Student: The target is ClpS, the ATP-dependent Clp protease adapter protein of Paraburkholderia phymatum. Its site is a patch of loops and neighboring helices, and the binder is an antibody Fv.

Target sequence: MAIIPDKQDNTVLERQEQKLKPPAMFKVVLLNDDFTPMEFVVMIVQEYFNKDRETATQIMLKVHREGRGVCGVYTRDIASTKVEQVVTHARQAGHPLQCVMEEA

Starting Fv: VH: EVQLVQSGAEVKKPGESLKISCKGSGYSFEYLYIGWVRQMPGKGLEWMGLISLWDSSTEYSPSFQGQVTISADKSITTAYLQWSSLKASDTAMYYCARVAQRGGYGLDSWGQGTLVTVSS VL: DIVMTQTPLSSPVTLGQPASISCRSSQSLVYFGILNLLSWLQQRPGQPPRLLIYEASNRASGVPDRFSGSGAGTDFTLKISRVEAEDVGVYYCMQVLQLPLTFGGGTKVEIK

Modelled complex:
């Protein structure tokens, strides 16, 4: 078995292993609190997660009733950016809305 | 747990000024909204207005606009209700309450009340 | 303003028997299509009001299960399944949909 097939075989194996190990995906999750207005939560979900108002309302109601709601699933860097954007906007508006990410 | 502690009972004469207080204790005070409710002797409850401890913004019931001043000192998590010139008709129990903005404007924690008596 | 009409004005009840209090609003209290933003308060003699029920039917923390709320839209009911001595006081409905907040006129529950 020649060195060239080892390089080709290793390259194929590396591509197959990369294909079999997709990037880790993360849920971006809103948490319930007693202070953040429901309309604000709907707006956040629409603006940062590209949901229409009906879908954003259902996510907000899930946060209200169940304590948490998943807004989307993204790669780590995108999920982290979404969390930061949501938290920054909420604090600027005077709301304690919590947003977290967790591996999917 | 948010707890609201109000200043003590007041006995005043018509024309005098008065400022009563409502101090919050517990966690996450910077996001508190404090509302004020009047209860005249033997009567029901009346909404007076609220204040945000975050930005000091206020909302008054139309019946009380211009009749009282609602203010706050967020550095000590305290809301105030103030009259520049008391009338005998201001005799009442005054409650403060936490206004929870999740699911409307619920009043989920109440102060013990401050009795204000105005008599000549 | 949303007008809240509460009946009865007084509800004398034999100890251990049920009590029922009605509240009607001048306009719908439905929010986001499914939430009913109506609260019930209890005021025992000499005490501040206390939240009993929120969103029409949810008991606040520490409220015994003999208290139940029901209704939707403009018509709401508070029931006490078996009245106890500690339940004496005045009960208020309150709409929390919009400012100014408005209250029902109150129902005095007392033991006869």
């Amino acid at each position: 078995m020649a060195i060239i097939p080892d390089k080709q075989d290793n390259t194929v194996l590396e591509r197959q292993e990369q294909k079999l190990k997709p990037p880790a995906m993360f849920k971006v999750v809103l948490l319930n609190d007693d202070f953040t207005p429901m309309e604000f939560v709907v707006m956040i979900v629409q603006e940062y997660f590209n949901k229409d108002r009906e879908t954003a309302t259902q996510i907000m109601l899930k946060v209200h009733r169940e304590g948490r709601g998943v807004c989307g699933v993204y790669t780590r860097d995108i999920a982290s950016t979404k969390v930061e954007q949501v938290v920054t906007h909420a604090r600027q508006a005077g709301h304690p809305l919590q947003c977290v990410m967790e591996e999917a | 747990e948010v707890q609201l502690v109000q200043s003590g009972a007041e006995v005043k004469k018509p024309g005098e000024s008065l400022k009563i207080s409502c101090k919050g204790s517990g966690y996450s005070f910077e996001y508190l909204y404090i509302g004020w409710v009047r209860q005249m002797p033997g009567k029901g409850l009346e909404w007076m207005g609220l204040i945000s401890l975050w930005d000091s913004s206020t909302e008054y019931s139309p019946s009380f606009q211009g009749q009282v001043t609602i203010s706050a000192d967020k550095s000590i998590t305290t809301a105030y209700l103030q009259w520049s010139s008391l009338k005998a008709s201001d005799t009442a129990m005054y409650y403060c309450a936490r206004v929870a903005q999740r699911g409307g404007y619920g009043l989920d924690s109440w102060g013990q009340g401050t009795l204000v008596t105005v008599s000549s | 303003d949303i007008v809240m009409t509460q009946t009865p004005l007084s509800s004398p009840v034999t100890l251990g028997q049920p009590a029922s209090i009605s509240c009607r609003s001048s306009q719908s209290l439905v929010y986001f299509g499914i939430l009913n933003l109506l609260s019930w308060l209890q005021q025992r003699p000499g005490q501040p009001p206390r939240l009993l029920i929120y969103e029409a039917s949810n008991r606040a923390s520490g409220v015994p299960d003999r208290f139940s709320g029901s209704g939707a839209g403009t018509d709401f009911t508070l029931k006490i399944s078996r009245v106890e001595a500690e339940d004496v006081g005045v009960y208020y409905c309150m709409q929390v949909l919009q400012l100014p907040l408005t209250f029902g006129g109150g129902t005095k529950v007392e033991i006869k």

How do they meet?

Tutor: All structures and outcomes here come from a prediction model, and none is measured in an assay. Binder residues are marked HC or LC for heavy or light chain, numbered sequentially along each; unmarked residues are the target's. The HC covers the loops around D34, F35 and P96, while the LC meets a helical surface including M38, L61 and H64.

Student: What happens with HC Q101W and LC F32Q?

Tutor: That candidate scores below the start, which remains the baseline. HC Q101 makes a backbone hydrogen bond with D34, and LC F32 nestles among M38, E39, V42, T57 and M60. Glutamine may suit that largely nonpolar patch poorly, but the new pose is too uncertain to tell.

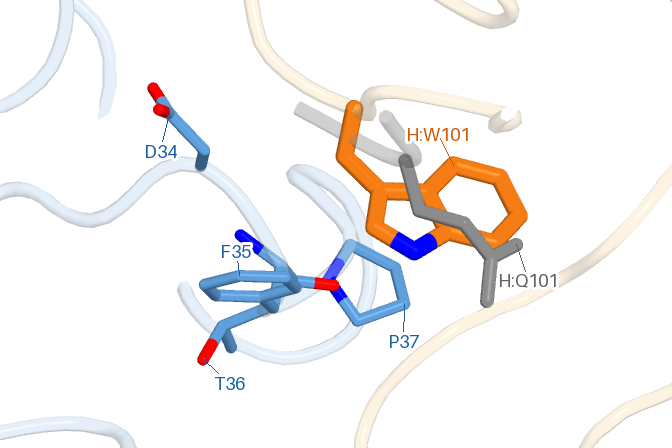
HC Q101W near D34 and P37, with the old side chain gray, the new one orange and target residues blue. Each close-up shows one of several predicted models, with close polar atoms joined by dashes; the text goes by what most predictions agree on, which may be fewer bonds.

Student: And HC Y31E, HC G103I and LC Y31W?

Tutor: Predicted affinity falls sharply. In the baseline, HC Y31 lies against F35, G94, H95 and P96, HC G103 grazes M38 and H64, and LC Y31 touches M38. Replacing a packed ring with a charge could be costly, as could added bulk, but no reliable pose emerges.

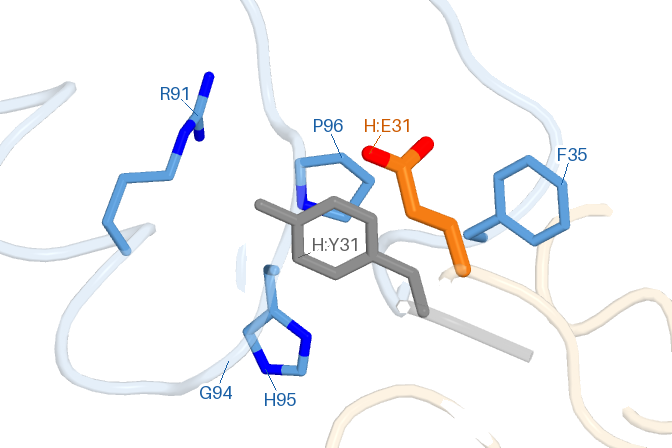
HC Y31E beside F35, G94, H95 and P96.

Student: What about HC S28N with HC D108L?

Tutor: This comes out ahead in the prediction and becomes the baseline. HC N28 reaches F35 and P96, where serine has no stable contact. HC D108L removes a negative charge near D34, plausibly easing repulsion, while HC R98 trades its D34 salt bridge for a bond to that residue's backbone. Either mutation could be responsible.

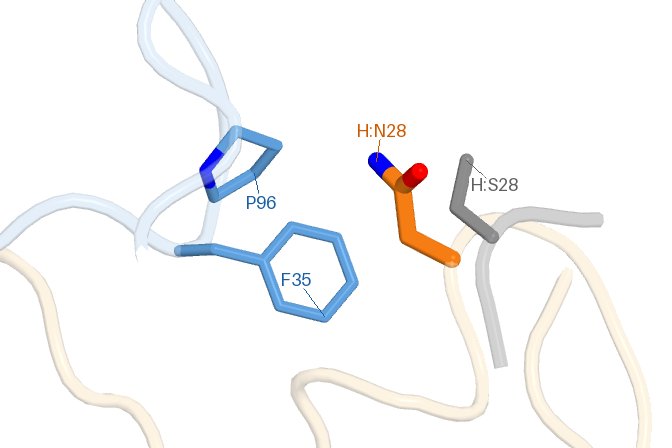
HC S28N beside F35 and P96.

Student: How do HC W54G and LC F32Y fare?

Tutor: They are computed to be unfavorable. Glycine gives up the tryptophan's contact with G94, and HC Y31 loses G94 and H95. LC Y32 keeps most of the phenylalanine's packing and hydrogen-bonds to E39, apparently without compensating.

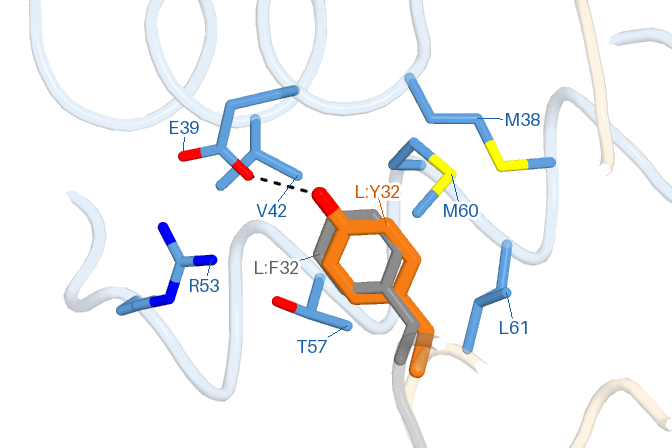
LC F32Y among M38, E39, V42, T57 and M60.

Student: And HC N28L with LC Y31D?

Tutor: Predicted affinity is about unchanged, so the baseline stays. Leucine touches F35 and P96 as asparagine does, suggesting the amide is dispensable. LC D31 loses the tyrosine's contact with M38, at no evident net cost.

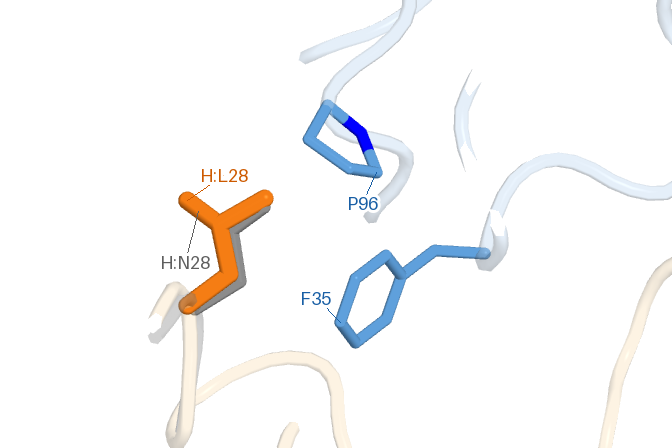
HC N28L beside F35 and P96.

Student: What do HC Q101P, HC R102K and HC G103Y do?

Tutor: They score level with the baseline and are not kept. Proline extends contact from F35 to D34 and T36, but lysine loses arginine's hydrogen bonds to N32 and the D33 and T36 backbones. The tyrosine finds no lasting partner. Gains and losses may cancel.

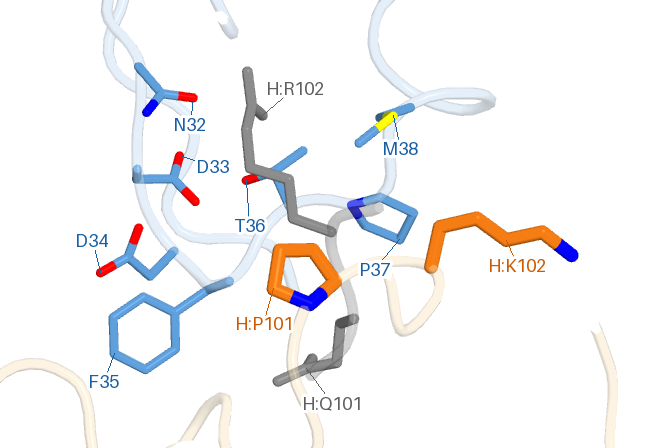
HC R102K and HC Q101P along the target stretch from N32 to M38.

Student: How about HC Q101P, HC R102S and LC I34V?

Tutor: Predicted affinity rises, and all three are carried forward. Proline rests against F35 and P37, and serine hydrogen-bonds to the D34 backbone in place of arginine's bonds. Valine preserves the L61 contact. Proline's rigidity may steady the binder's loop, though its effect is not isolated.

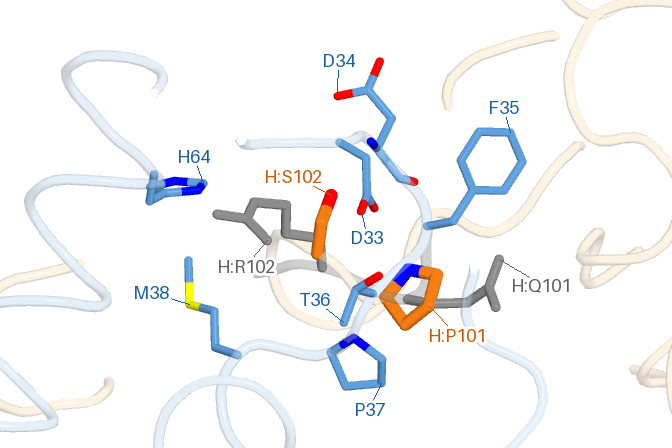
HC R102S and HC Q101P near D34, F35 and P37.

Student: And HC Y33Q, HC L53I and HC G103Y?

Tutor: The prediction is roughly a tie, leaving the baseline in place. Neither HC Q33 nor HC I53 engages the target, and their predecessors hardly do. HC Y103 reaches H64, but HC N28 loses P96 and HC R98 loses F35, perhaps offsetting that.

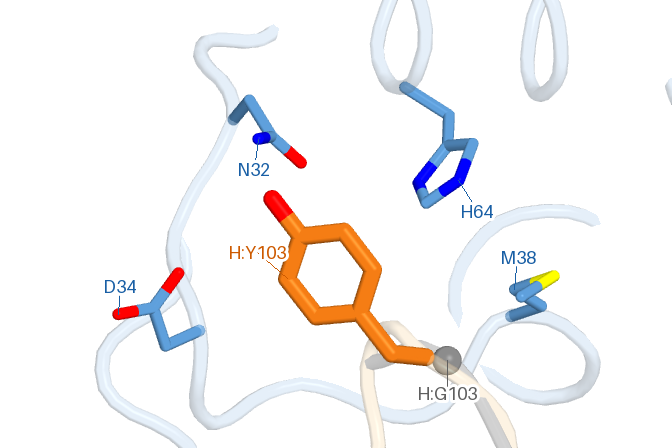
HC G103Y near D34, M38 and H64.

Student: What comes of HC P101W with LC F32Y?

Tutor: It scores far below the baseline. Tryptophan adds hydrogen bonds to the D34 and F35 backbones, yet HC S102 lets go of D34, and LC Y32 lacks phenylalanine's contacts with M38 and E39. The added hydroxyl may fit poorly, or the tryptophan may shift the interface.

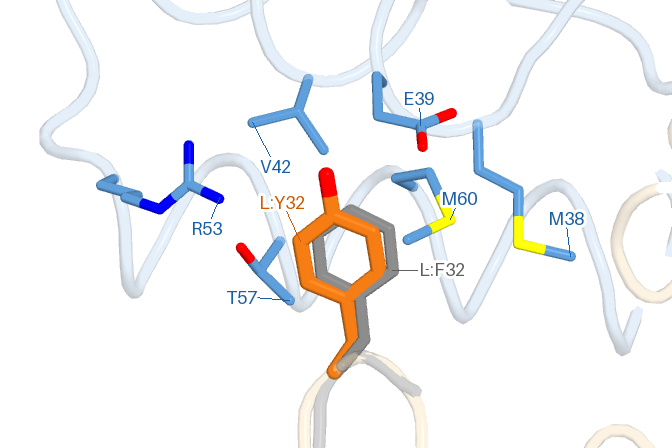
LC F32Y with M38, E39, V42, T57 and M60.

Student: And HC W54L with HC S102R?

Tutor: This pair comes out behind in the prediction. Leucine still touches G94, and arginine bonds to N32, H64 and the D33 backbone and forms a salt bridge with D34. However, HC N28 loses P96, HC P101 loses P37, and HC E1 brings a negative charge near D34. Those changes may outweigh the new bonds.

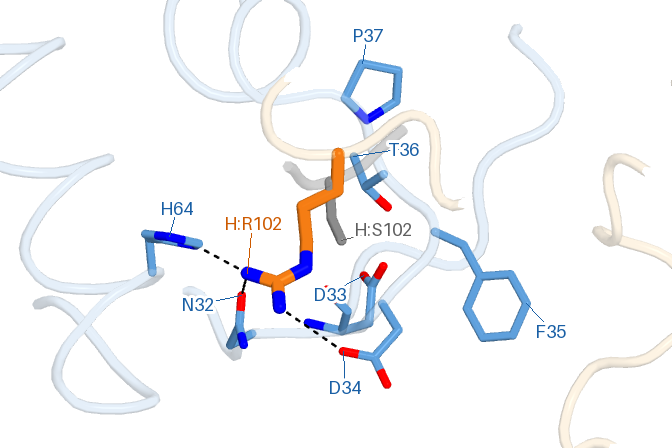
HC S102R near N32, D33, D34 and H64.

Student: What about HC S102R, HC G103Y and LC L37M?

Tutor: They are computed to be favorable and form the new baseline. Where serine holds only D34, arginine hydrogen-bonds to N32 and the backbones of D33 and H64. Tyrosine lies against D34 and H64, and LC M37 just brushes M38. Arginine suits an acidic loop, but given the previous candidate, its value may depend on the accompanying mutations.

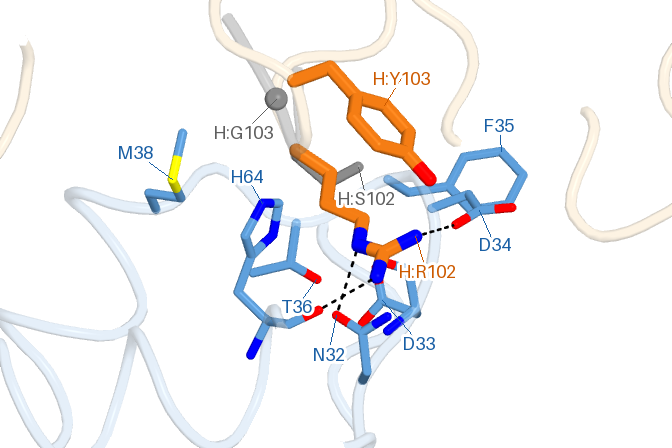
HC S102R and HC G103Y with N32, D33, D34 and H64.

Student: How do HC W54L, LC Y31D and LC V96T compare?

Tutor: They are computed to be about neutral and are not adopted. Leucine maintains the G94 contact, aspartate drops M38, and LC position 96 stays off the target. Neither replaced aromatic ring seems essential here.

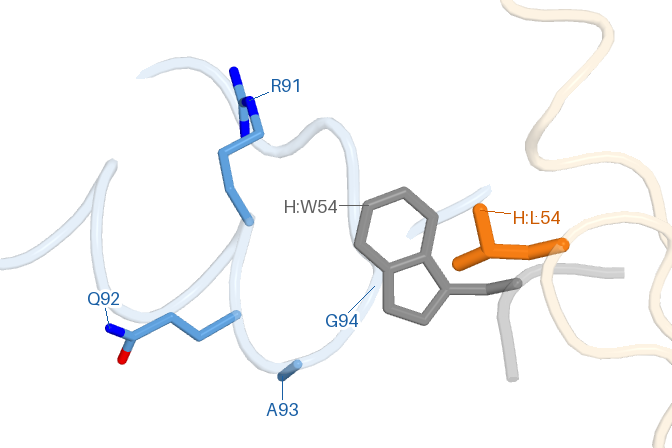
HC W54L beside R91, Q92, A93 and G94.

Student: And HC Y33L, HC P101M and LC F32L?

Tutor: Predicted affinity falls steeply. LC L32 only skims the patch that phenylalanine fills, methionine loses proline's P37 contact, and HC L33 gives up a faint touch on H95. HC R102 also loses its bonds to N32 and D33, so both chains appear to loosen.

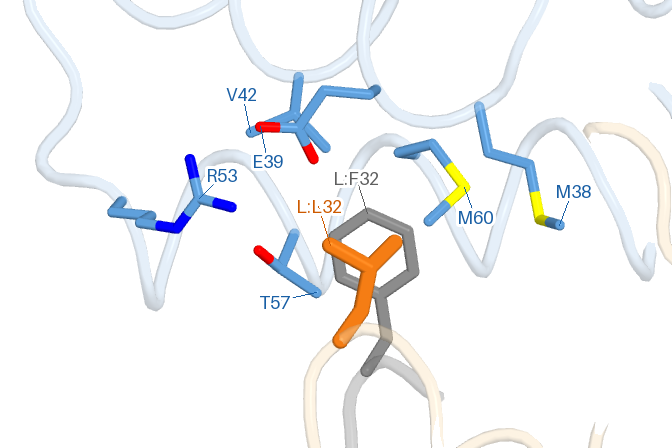
LC F32L among M38, E39, V42, T57 and M60.

Student: What happens with HC R102Y, LC F32M and LC V34E?

Tutor: The candidate comes out far behind in the prediction. Tyrosine replaces arginine's hydrogen bonds with a glancing contact at P37, and methionine misses M38 and M60. Glutamate trades L61 packing for a hydrogen bond to Q58 and a salt bridge with R65, seemingly too little in return.

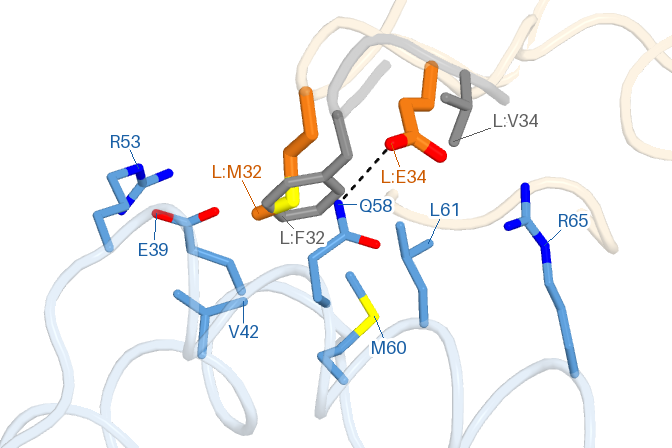
LC F32M and LC V34E near E39, V42, Q58, L61 and R65.

Student: And HC G104L, LC F32I and LC V34M?

Tutor: These score far below the baseline. Leucine gains packing against M38 and H64, and methionine keeps L61, but LC I32 reaches only T57 and L61. HC R102 again loses its bonds to N32 and D33. Branched isoleucine probably cannot stand in for a flat ring, and leucine may crowd the HC loop.

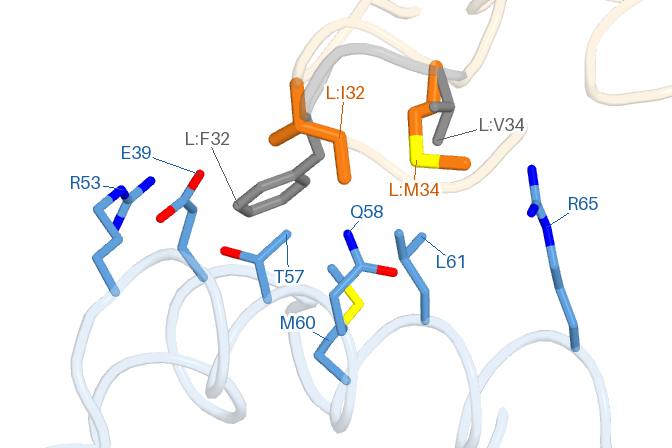
LC F32I and LC V34M near T57, M60 and L61.

Student: Which design ranks highest overall?

Tutor: The one carrying HC S28N, HC Q101P, HC G103Y, HC D108L, LC I34V and LC L37M, with HC R102 as in the start. Its predicted affinity is far above the start's, and its interface is modelled with confidence.

Its sequence: VH: EVQLVQSGAEVKKPGESLKISCKGSGYNFEYLYIGWVRQMPGKGLEWMGLISLWDSSTEYSPSFQGQVTISADKSITTAYLQWSSLKASDTAMYYCARVAPRYGYGLLSWGQGTLVTVSS VL: DIVMTQTPLSSPVTLGQPASISCRSSQSLVYFGVLNMLSWLQQRPGQPPRLLIYEASNRASGVPDRFSGSGAGTDFTLKISRVEAEDVGVYYCMQVLQLPLTFGGGTKVEIK

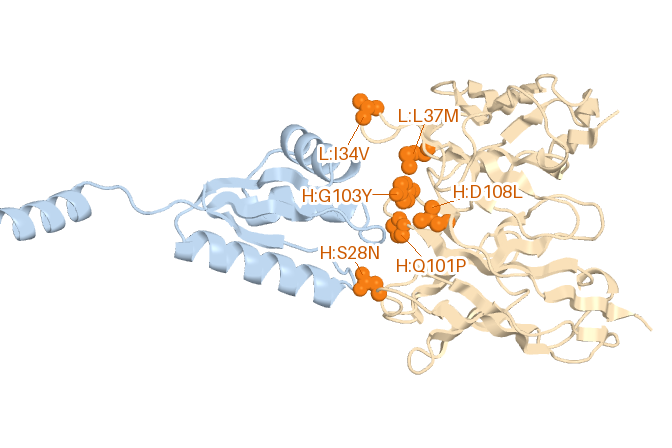
The whole final complex, with the target pale blue, the binder pale orange and side chains that differ from the start as orange spheres.

Student: So what does this target want from a binder?

Tutor: The predictions favor phenylalanine at LC 32, against M38, V42 and M60. Every candidate replacing it falls behind, although each carries other mutations too. Nearby, nonpolar LC V34 and LC L35 cover L61, and LC E55 hydrogen-bonds to H64.

Around D34, they favor hydrogen-bond donors at HC R98 and HC R102, with compact HC P101 against P37, aromatic HC Y103 against H64 and an uncharged residue at HC 108. HC N28 and the HC Y31 ring cover P96, while HC 28 and HC 54 appear to tolerate leucine.

They lean against tryptophan at HC 101, glutamate at HC 31 and glycine at HC 54, again judged only in combination. Above all, they discourage gaining new polar bonds at the expense of the packing already in place.